# Side-chain changes at the interface of a minibinder and a HEPN domain protein

A phenylalanine stood on one of the helices of the target site, between an isoleucine and an arginine on neighbouring turns. The target was a HEPN domain-containing protein from Nitrobacteraceae, and the binder a helical miniprotein of 69 residues. All structures were computed, and every effect on binding was a model's judgement of the interface rather than a measurement.

Target: MADLNYVWEKFSTAIYSLAGNGPMRERLRSAYLSFHPVRIADFDDDPEMQADYREIMDRLTAWSEGYPGEGKVPSTLRQMNDEEADEVADLIIDFCFSVARARIEQARNSRT

Starting binder: SEEELRAELREEAIEFFLFLFDALGLDPESEGFAFVMGKLARRVAADVAEEGVDLTQEELEEKGRERYR

A model of the two together, with the target as the first chain:
């Protein structure tokens, strides 16, 4: 079962990073550090959210590491242009909105 | 009536938008504030447009700025 409170915590913190200062690639790196513990299994009853999260991760891991120990996400961020970075940020914000909506629905269903 | 339903949906959308911003704790002085607010406002406006509600991204952005001073 999805733990939407955990997901919300990680993605709301990520959104705070995206709303910060500096180059978007650096804000994306901070955002990723916030949500990287989230796993696809956290959405096992929601294939649409799984697909949305998978798209975010596919974008962030598009490049192989450029040197030993760099990691796919840092390598990908280093090679993004501004438009690509803005597009990934858009996906993350949209996903956070979806999580917020799903949390409200889950809370409603837990009432008796 | 249809008019009353749309008015209620409009108010609910504004309240949800402001609730989300309160929960996110964004800094209105940061350079990324407008980007995030604009994206969220666009999403909310698009959702209610399917219901025929007249609520624009610009209106939501103005309300967000007013809430944060």
């Amino acid at each position: 079962m999805a733990d939407l409170n955990y997901v919300w915590e990680k993605f709301s913190t990520a959104i705070y990073s995206l709303a910060g200062n500096g180059p978007m690639r650096e804000r994306l790196r901070s955002a990723y550090l916030s949500f990287h513990p989230v796993r696809i299994a956290d959405f096992d009853d929601d294939p649409e959210m799984q697909a949305d999260y998978r798209e975010i991760m596919d974008r962030l891991t598009a490049w192989s590491e450029g040197y030993p120990g760099e990691g796919k996400v840092p390598s990908t961020l280093r090679q993004m242009n501004d438009e690509e970075a803005d597009e990934v940020a858009d996906l993350i914000i949209d996903f956070c909105f979806s999580v917020a909506r799903a949390r409200i629905e889950q809370a409603r269903n837990s009432r008796t | 009536s249809e008019e009353e339903l749309r008015a209620e949906l409009r108010e609910e959308a504004i309240e949800f938008f402001l609730f989300l911003f309160d929960a996110l704790g964004l800094d209105p002085e940061s350079e990324g504030f407008a980007f995030v607010m604009g994206k969220l406002a666009r999403r909310v406006a698009a959702d209610v447009a399917e219901e025929g509600v007249d609520l624009t991204q610009e209106e939501l952005e103005e309300k967000g700025r007013e809430r944060y001073r």

The binder's first two helices flanked that phenylalanine, target F97, while the loop between them lay against target A19, G20 and N21. Each step changed the binder and was compared with the baseline, the best design up to that point.

## The loop and the second helix

The first change was F21K/S30P, and the predicted outcome for binding was a steep decline. Binder F21, in the first helix, had made no steady target contact, whereas loop residue S30 had touched target G20 and hydrogen-bonded to the backbone of A19. The variant could not be placed with confidence. Proline might have distorted the loop, or lysine unsettled the helix, but their effects could not be separated.

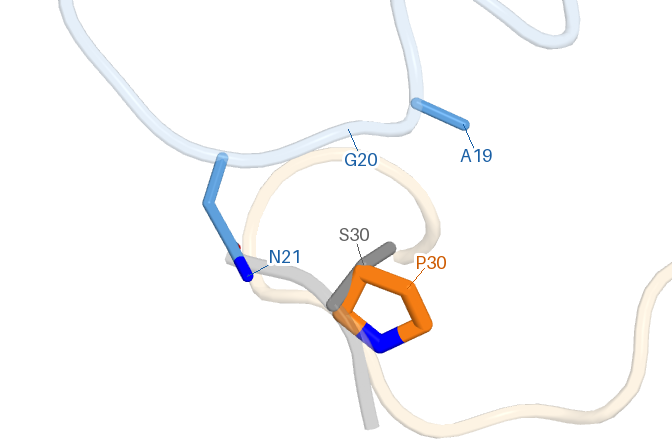
S30P is shown beside target A19, G20 and N21, with the old side chain gray, the new one orange and target residues blue. Each close-up shows one of several predicted models, with close polar atoms joined by dashes; some don't hold up in repeat predictions, and the text doesn't count them.

With K39L, in the second helix, the modelled association seemed to deteriorate. Leucine met target D90 and I93 as lysine had, and binder R42 gained a salt bridge to D90. The contacts did not explain the loss, although lysine may better suit an acidic neighbour.

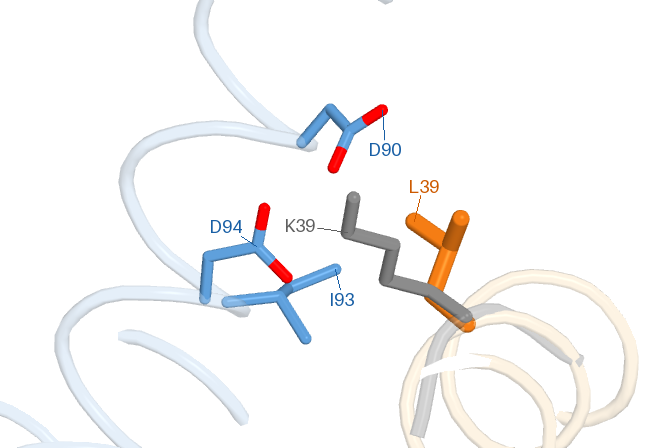
K39L is shown with target D90, I93 and D94.

V44T, further along that helix, was predicted to enhance binding and entered the baseline. Threonine, similar to valine in shape but more polar, kept the contact with target F97. The bridge from binder R42 to target D90 appeared again, but having also accompanied K39L, it was an unconvincing explanation.

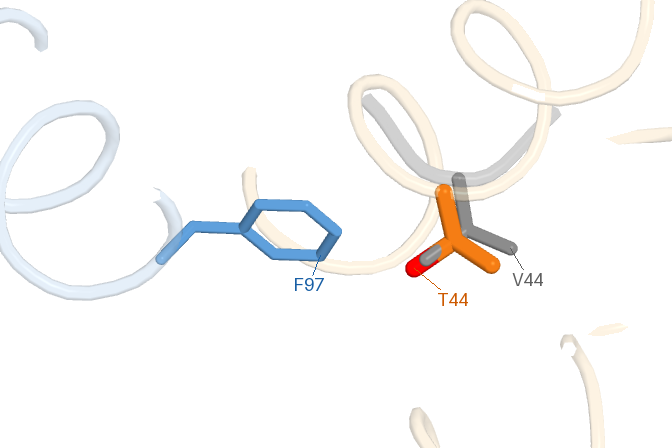
V44T is shown with target F97.

## Both helices and the edges of the site

For F16W/L40R, computed binding probably deteriorated sharply. Binder F16, in the first helix, had nestled among target F97, A100, R101 and I104, of which tryptophan kept only R101. In the second helix, L40 had touched target I93 and F97, and arginine lost I93. Either the larger ring or a charge on this nonpolar surface could have been responsible.

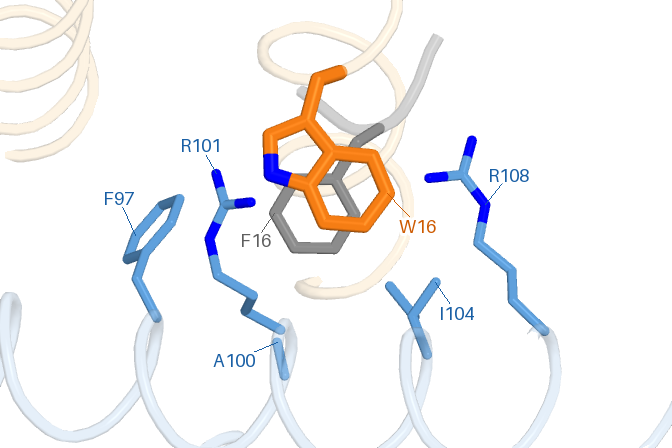
F16W is shown with target F97, A100, R101, I104 and R108.

One would expect the next variant, S30Q/G64L, to bind more tightly, and both changes were carried forward. Glutamine gave up serine's hydrogen bond to target A19 but lay against N21 as well as G20, and binder L26 now reached target I15. Position 64, in the third helix, had no steady target contact before or after. Leucine favors helices more than glycine does, so either change might have helped.

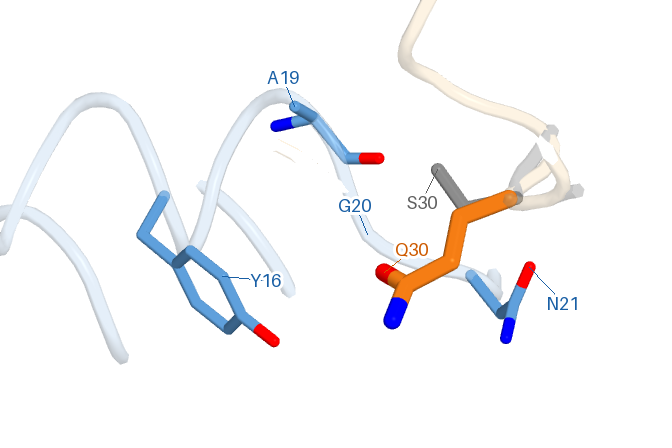
S30Q is shown with target Y16, A19, G20 and N21.

L26M/F35Y followed, and the predicted outcome was a decline. In the loop, methionine kept leucine's contacts with target Y16 and A19 but lost I15. In the second helix, tyrosine retained phenylalanine's contacts with target M24, D86, A89 and I93 and added hydrogen bonding to D86. That bonding apparently did not offset the costs of the pair.

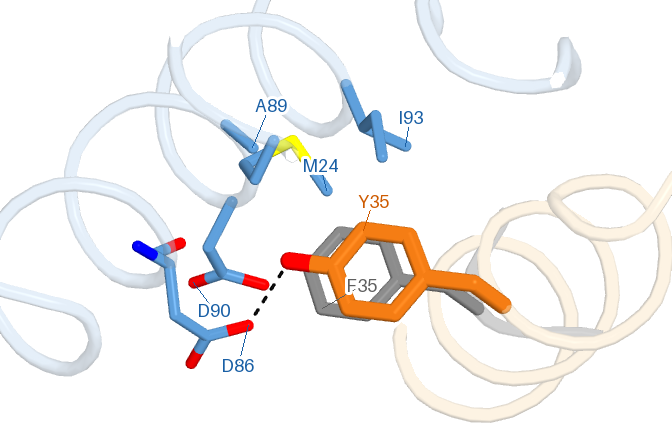
F35Y is shown with target M24, D86, A89, D90 and I93.

With D47S, late in the second helix, the modelled association seemed to hold, and the baseline stayed as it was. Serine still touched target F97 but lost aspartate's salt bridge to R101, which suggested that the bridge contributed little.

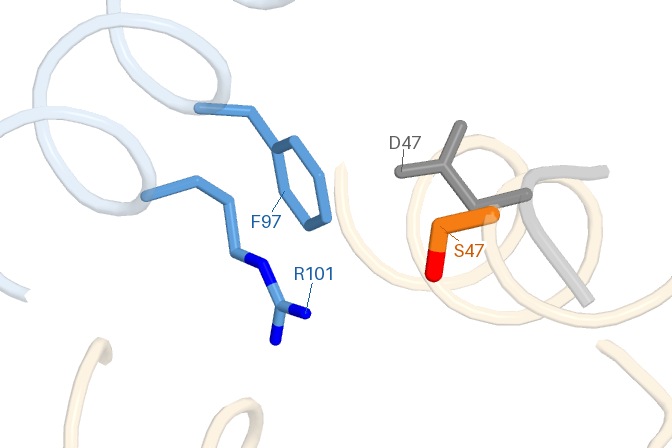
D47S is shown with target F97 and R101.

F16L was predicted to reduce binding. Leucine reached target F97 and R101 from the first helix but no longer A100 or I104. Since tryptophan had also lost contacts here, fit appeared to matter more than bulk alone.

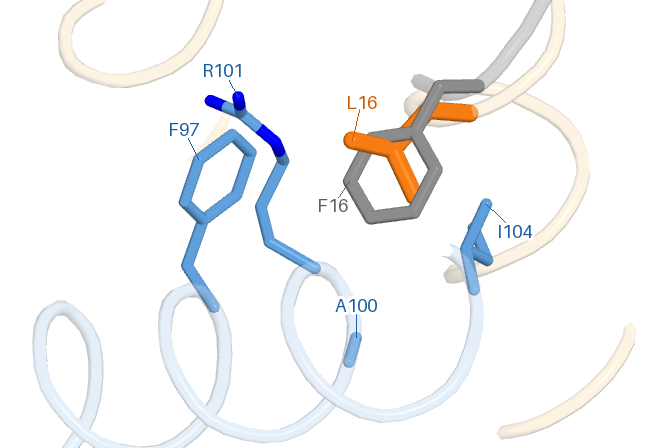
F16L is shown with target F97, A100, R101 and I104.

## The turn at target N21 and the face of the second helix

For E31R, in the loop, computed binding probably deteriorated greatly. Glutamate had rested on target N21, hydrogen-bonding to it through its own backbone and also to the backbone of G22. Arginine only grazed G20 and N21. A carboxylate can accept hydrogen bonds from backbone amides, a role arginine's side chain cannot fill.

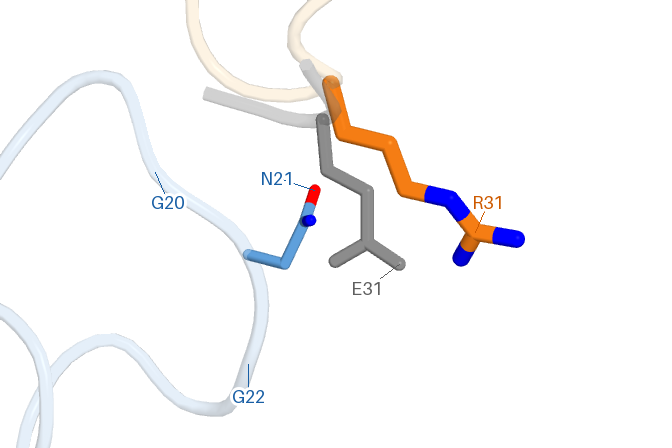
E31R is shown with target G20, N21 and G22.

One would expect F33I/R43M, both in the second helix, to bind far more weakly. The backbone hydrogen bond between binder F33 and target A19 gave way to a glancing contact. R43 had formed a salt bridge with target D94 and hydrogen bonds to its backbone and to S98, while methionine merely lay against D94 and F97. The binder shifted, and its F16 lost target F97, A100 and R101. Neither change could be blamed alone.

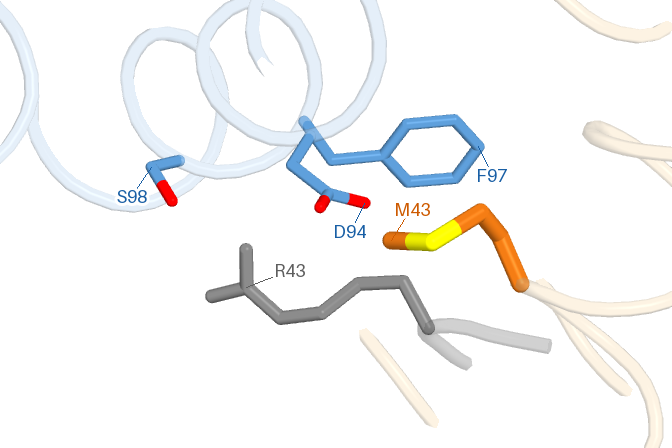
R43M is shown with target D94, F97 and S98.

The next change was V36E, and the predicted outcome was a large decline. Valine had projected from the second helix among target I15, L18, A19 and I93, and with glutamate no reliable arrangement emerged. Burying a charge among these nonpolar residues was the likely cost.

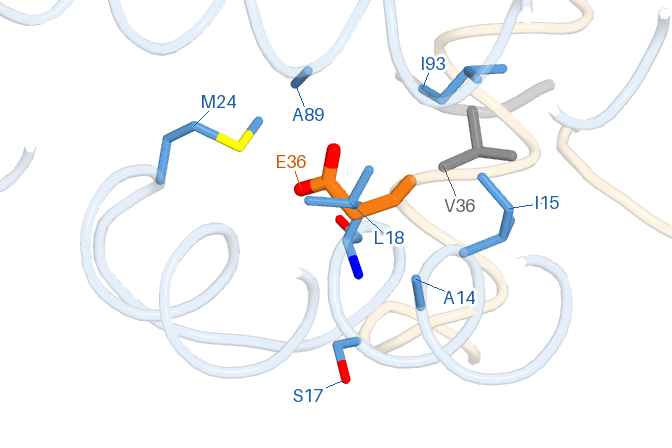
V36E, with the variant laid onto the earlier design's pose, is shown with target A14, I15, S17, L18, M24, A89 and I93.

With E31I, the modelled association seemed to deteriorate severely. Isoleucine touched target N21 but lost the hydrogen bonds to N21 and G22, and binder Q30 and F33 lost their loop contacts too. As with arginine, removing glutamate appeared to loosen the turn.

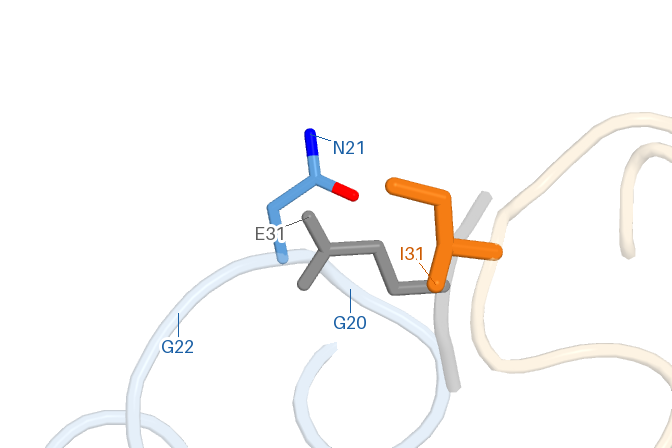
E31I is shown with target G20, N21 and G22.

L40Y was predicted to enhance binding and joined the baseline. Tyrosine kept leucine's contacts with target I93 and F97 and added a hydrogen bond to the I93 backbone. Unlike the arginine tried earlier, it offered a polar tip on an uncharged ring, which plausibly suited this mostly nonpolar surface.

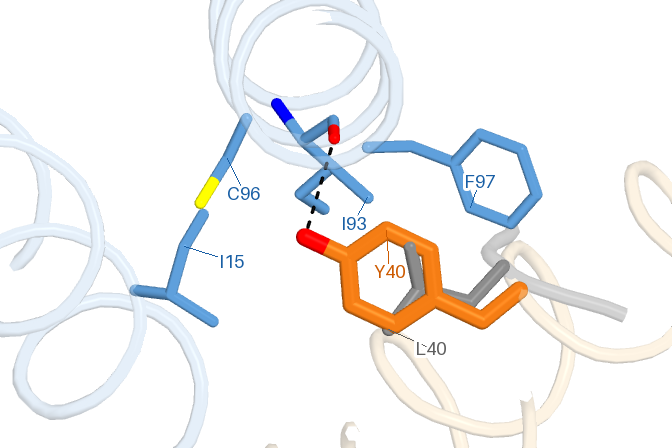
L40Y is shown with target I15, I93, C96 and F97.

## The loop and the surroundings of target F97

For Q30W/F33Q, computed binding probably deteriorated by a wide margin. Tryptophan kept glutamine's contacts with target G20 and N21 and added a hydrogen bond to N21, while position 33 retained its backbone bond to A19. Binder L26, however, lost target I15, Y16 and A19, so one or both changes may have displaced the loop.

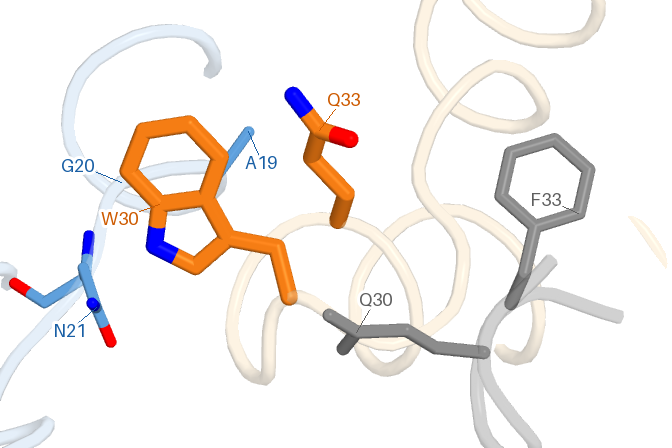
Q30W/F33Q, with the old binder laid onto the new pose, is shown with target A19, G20 and N21.

One would expect L26A/D47Y to bind much more weakly. Alanine only brushed target A19, where leucine had covered I15, Y16 and A19. Tyrosine exchanged the salt bridge to target R101 for contact with F97 and R101, and the first helix lost contacts. Because D47S had shown the bridge to be dispensable, the shortened loop residue or the added ring was the likelier cause.

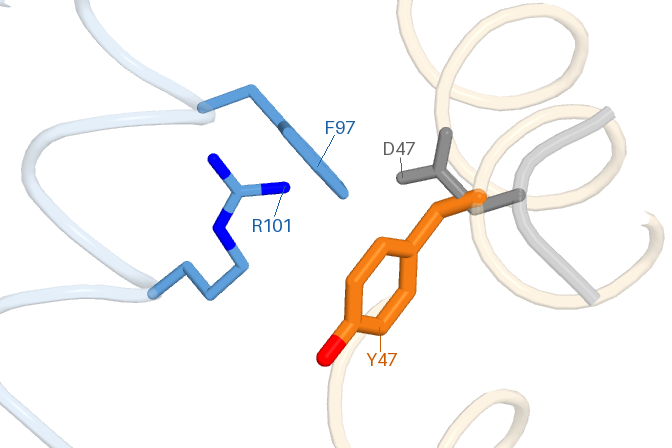
D47Y is shown with target F97 and R101.

F16Y/E31A came next, and the predicted outcome was a steep decline. Tyrosine kept target R101 and I104 but lost F97 and A100. Alanine touched target N21 without glutamate's hydrogen bonds to N21 and G22. Both losses echoed earlier steps, though their shares remained unknown.

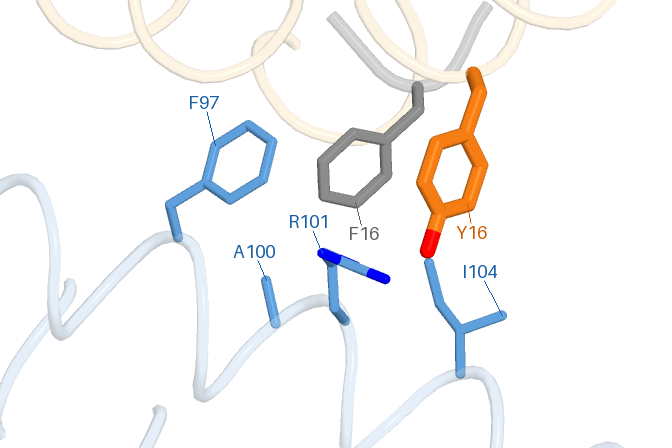
F16Y is shown with target F97, A100, R101 and I104.

With R43F, the modelled association seemed to deteriorate greatly. Phenylalanine lay against target I93, D94 and F97 but lost arginine's salt bridge and hydrogen bonds to D94 and S98. Made alone, this change suggested that nonpolar contact could not replace those interactions.

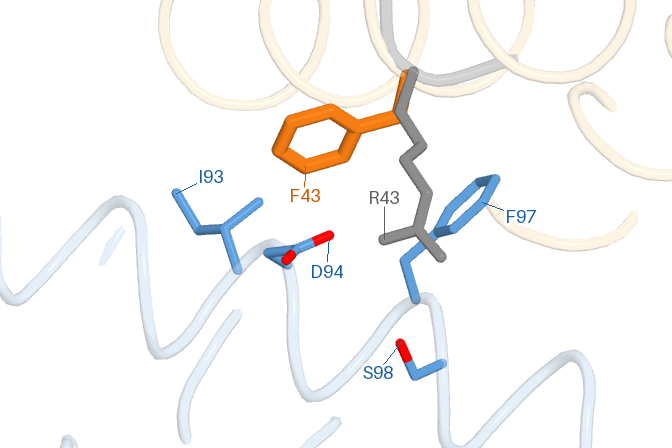
R43F is shown with target I93, D94, F97 and S98.

## What the target wants

The best design carried S30Q/L40Y/V44T/G64L. It was predicted to bind far better than the starting binder, with a confidently modelled interface.

Final binder: SEEELRAELREEAIEFFLFLFDALGLDPEQEGFAFVMGKYARRTAADVAEEGVDLTQEELEEKLRERYR

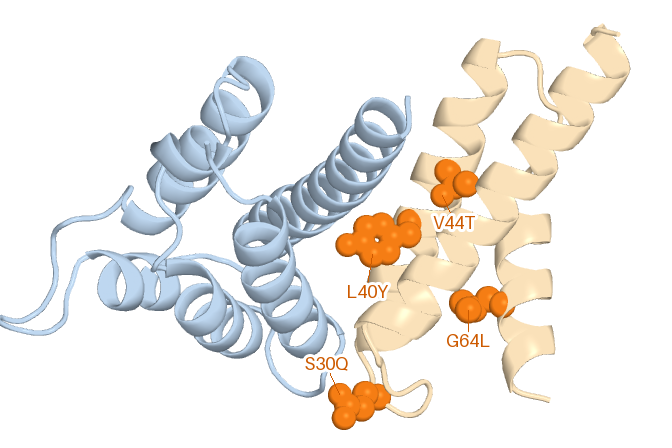
The final complex is shown with the target pale blue, the binder pale orange and side chains that differ from the start as orange spheres.

The predictions favored a nonpolar core held by specific polar contacts. On the binder, they favored phenylalanine at 16 against target F97, A100 and I104, a small nonpolar residue at 36 among target I15, L18, A19 and I93, and tyrosine at 40 beside target I93 and F97. The polar anchors were binder E31, at target N21 and G22, and binder R43, at target D94 and S98. Lysine was preferred to leucine at binder position 39, and threonine to valine at 44, for less evident reasons. Support for binder L26, Q30, F33, F35 and L64 came only from paired changes, and the salt bridge of binder D47 appeared optional.

The predictions argued against burying a charge at binder position 36, replacing either polar anchor, or altering the ring at 16. They also disfavored variants that gained a hydrogen bond while losing nonpolar contact elsewhere.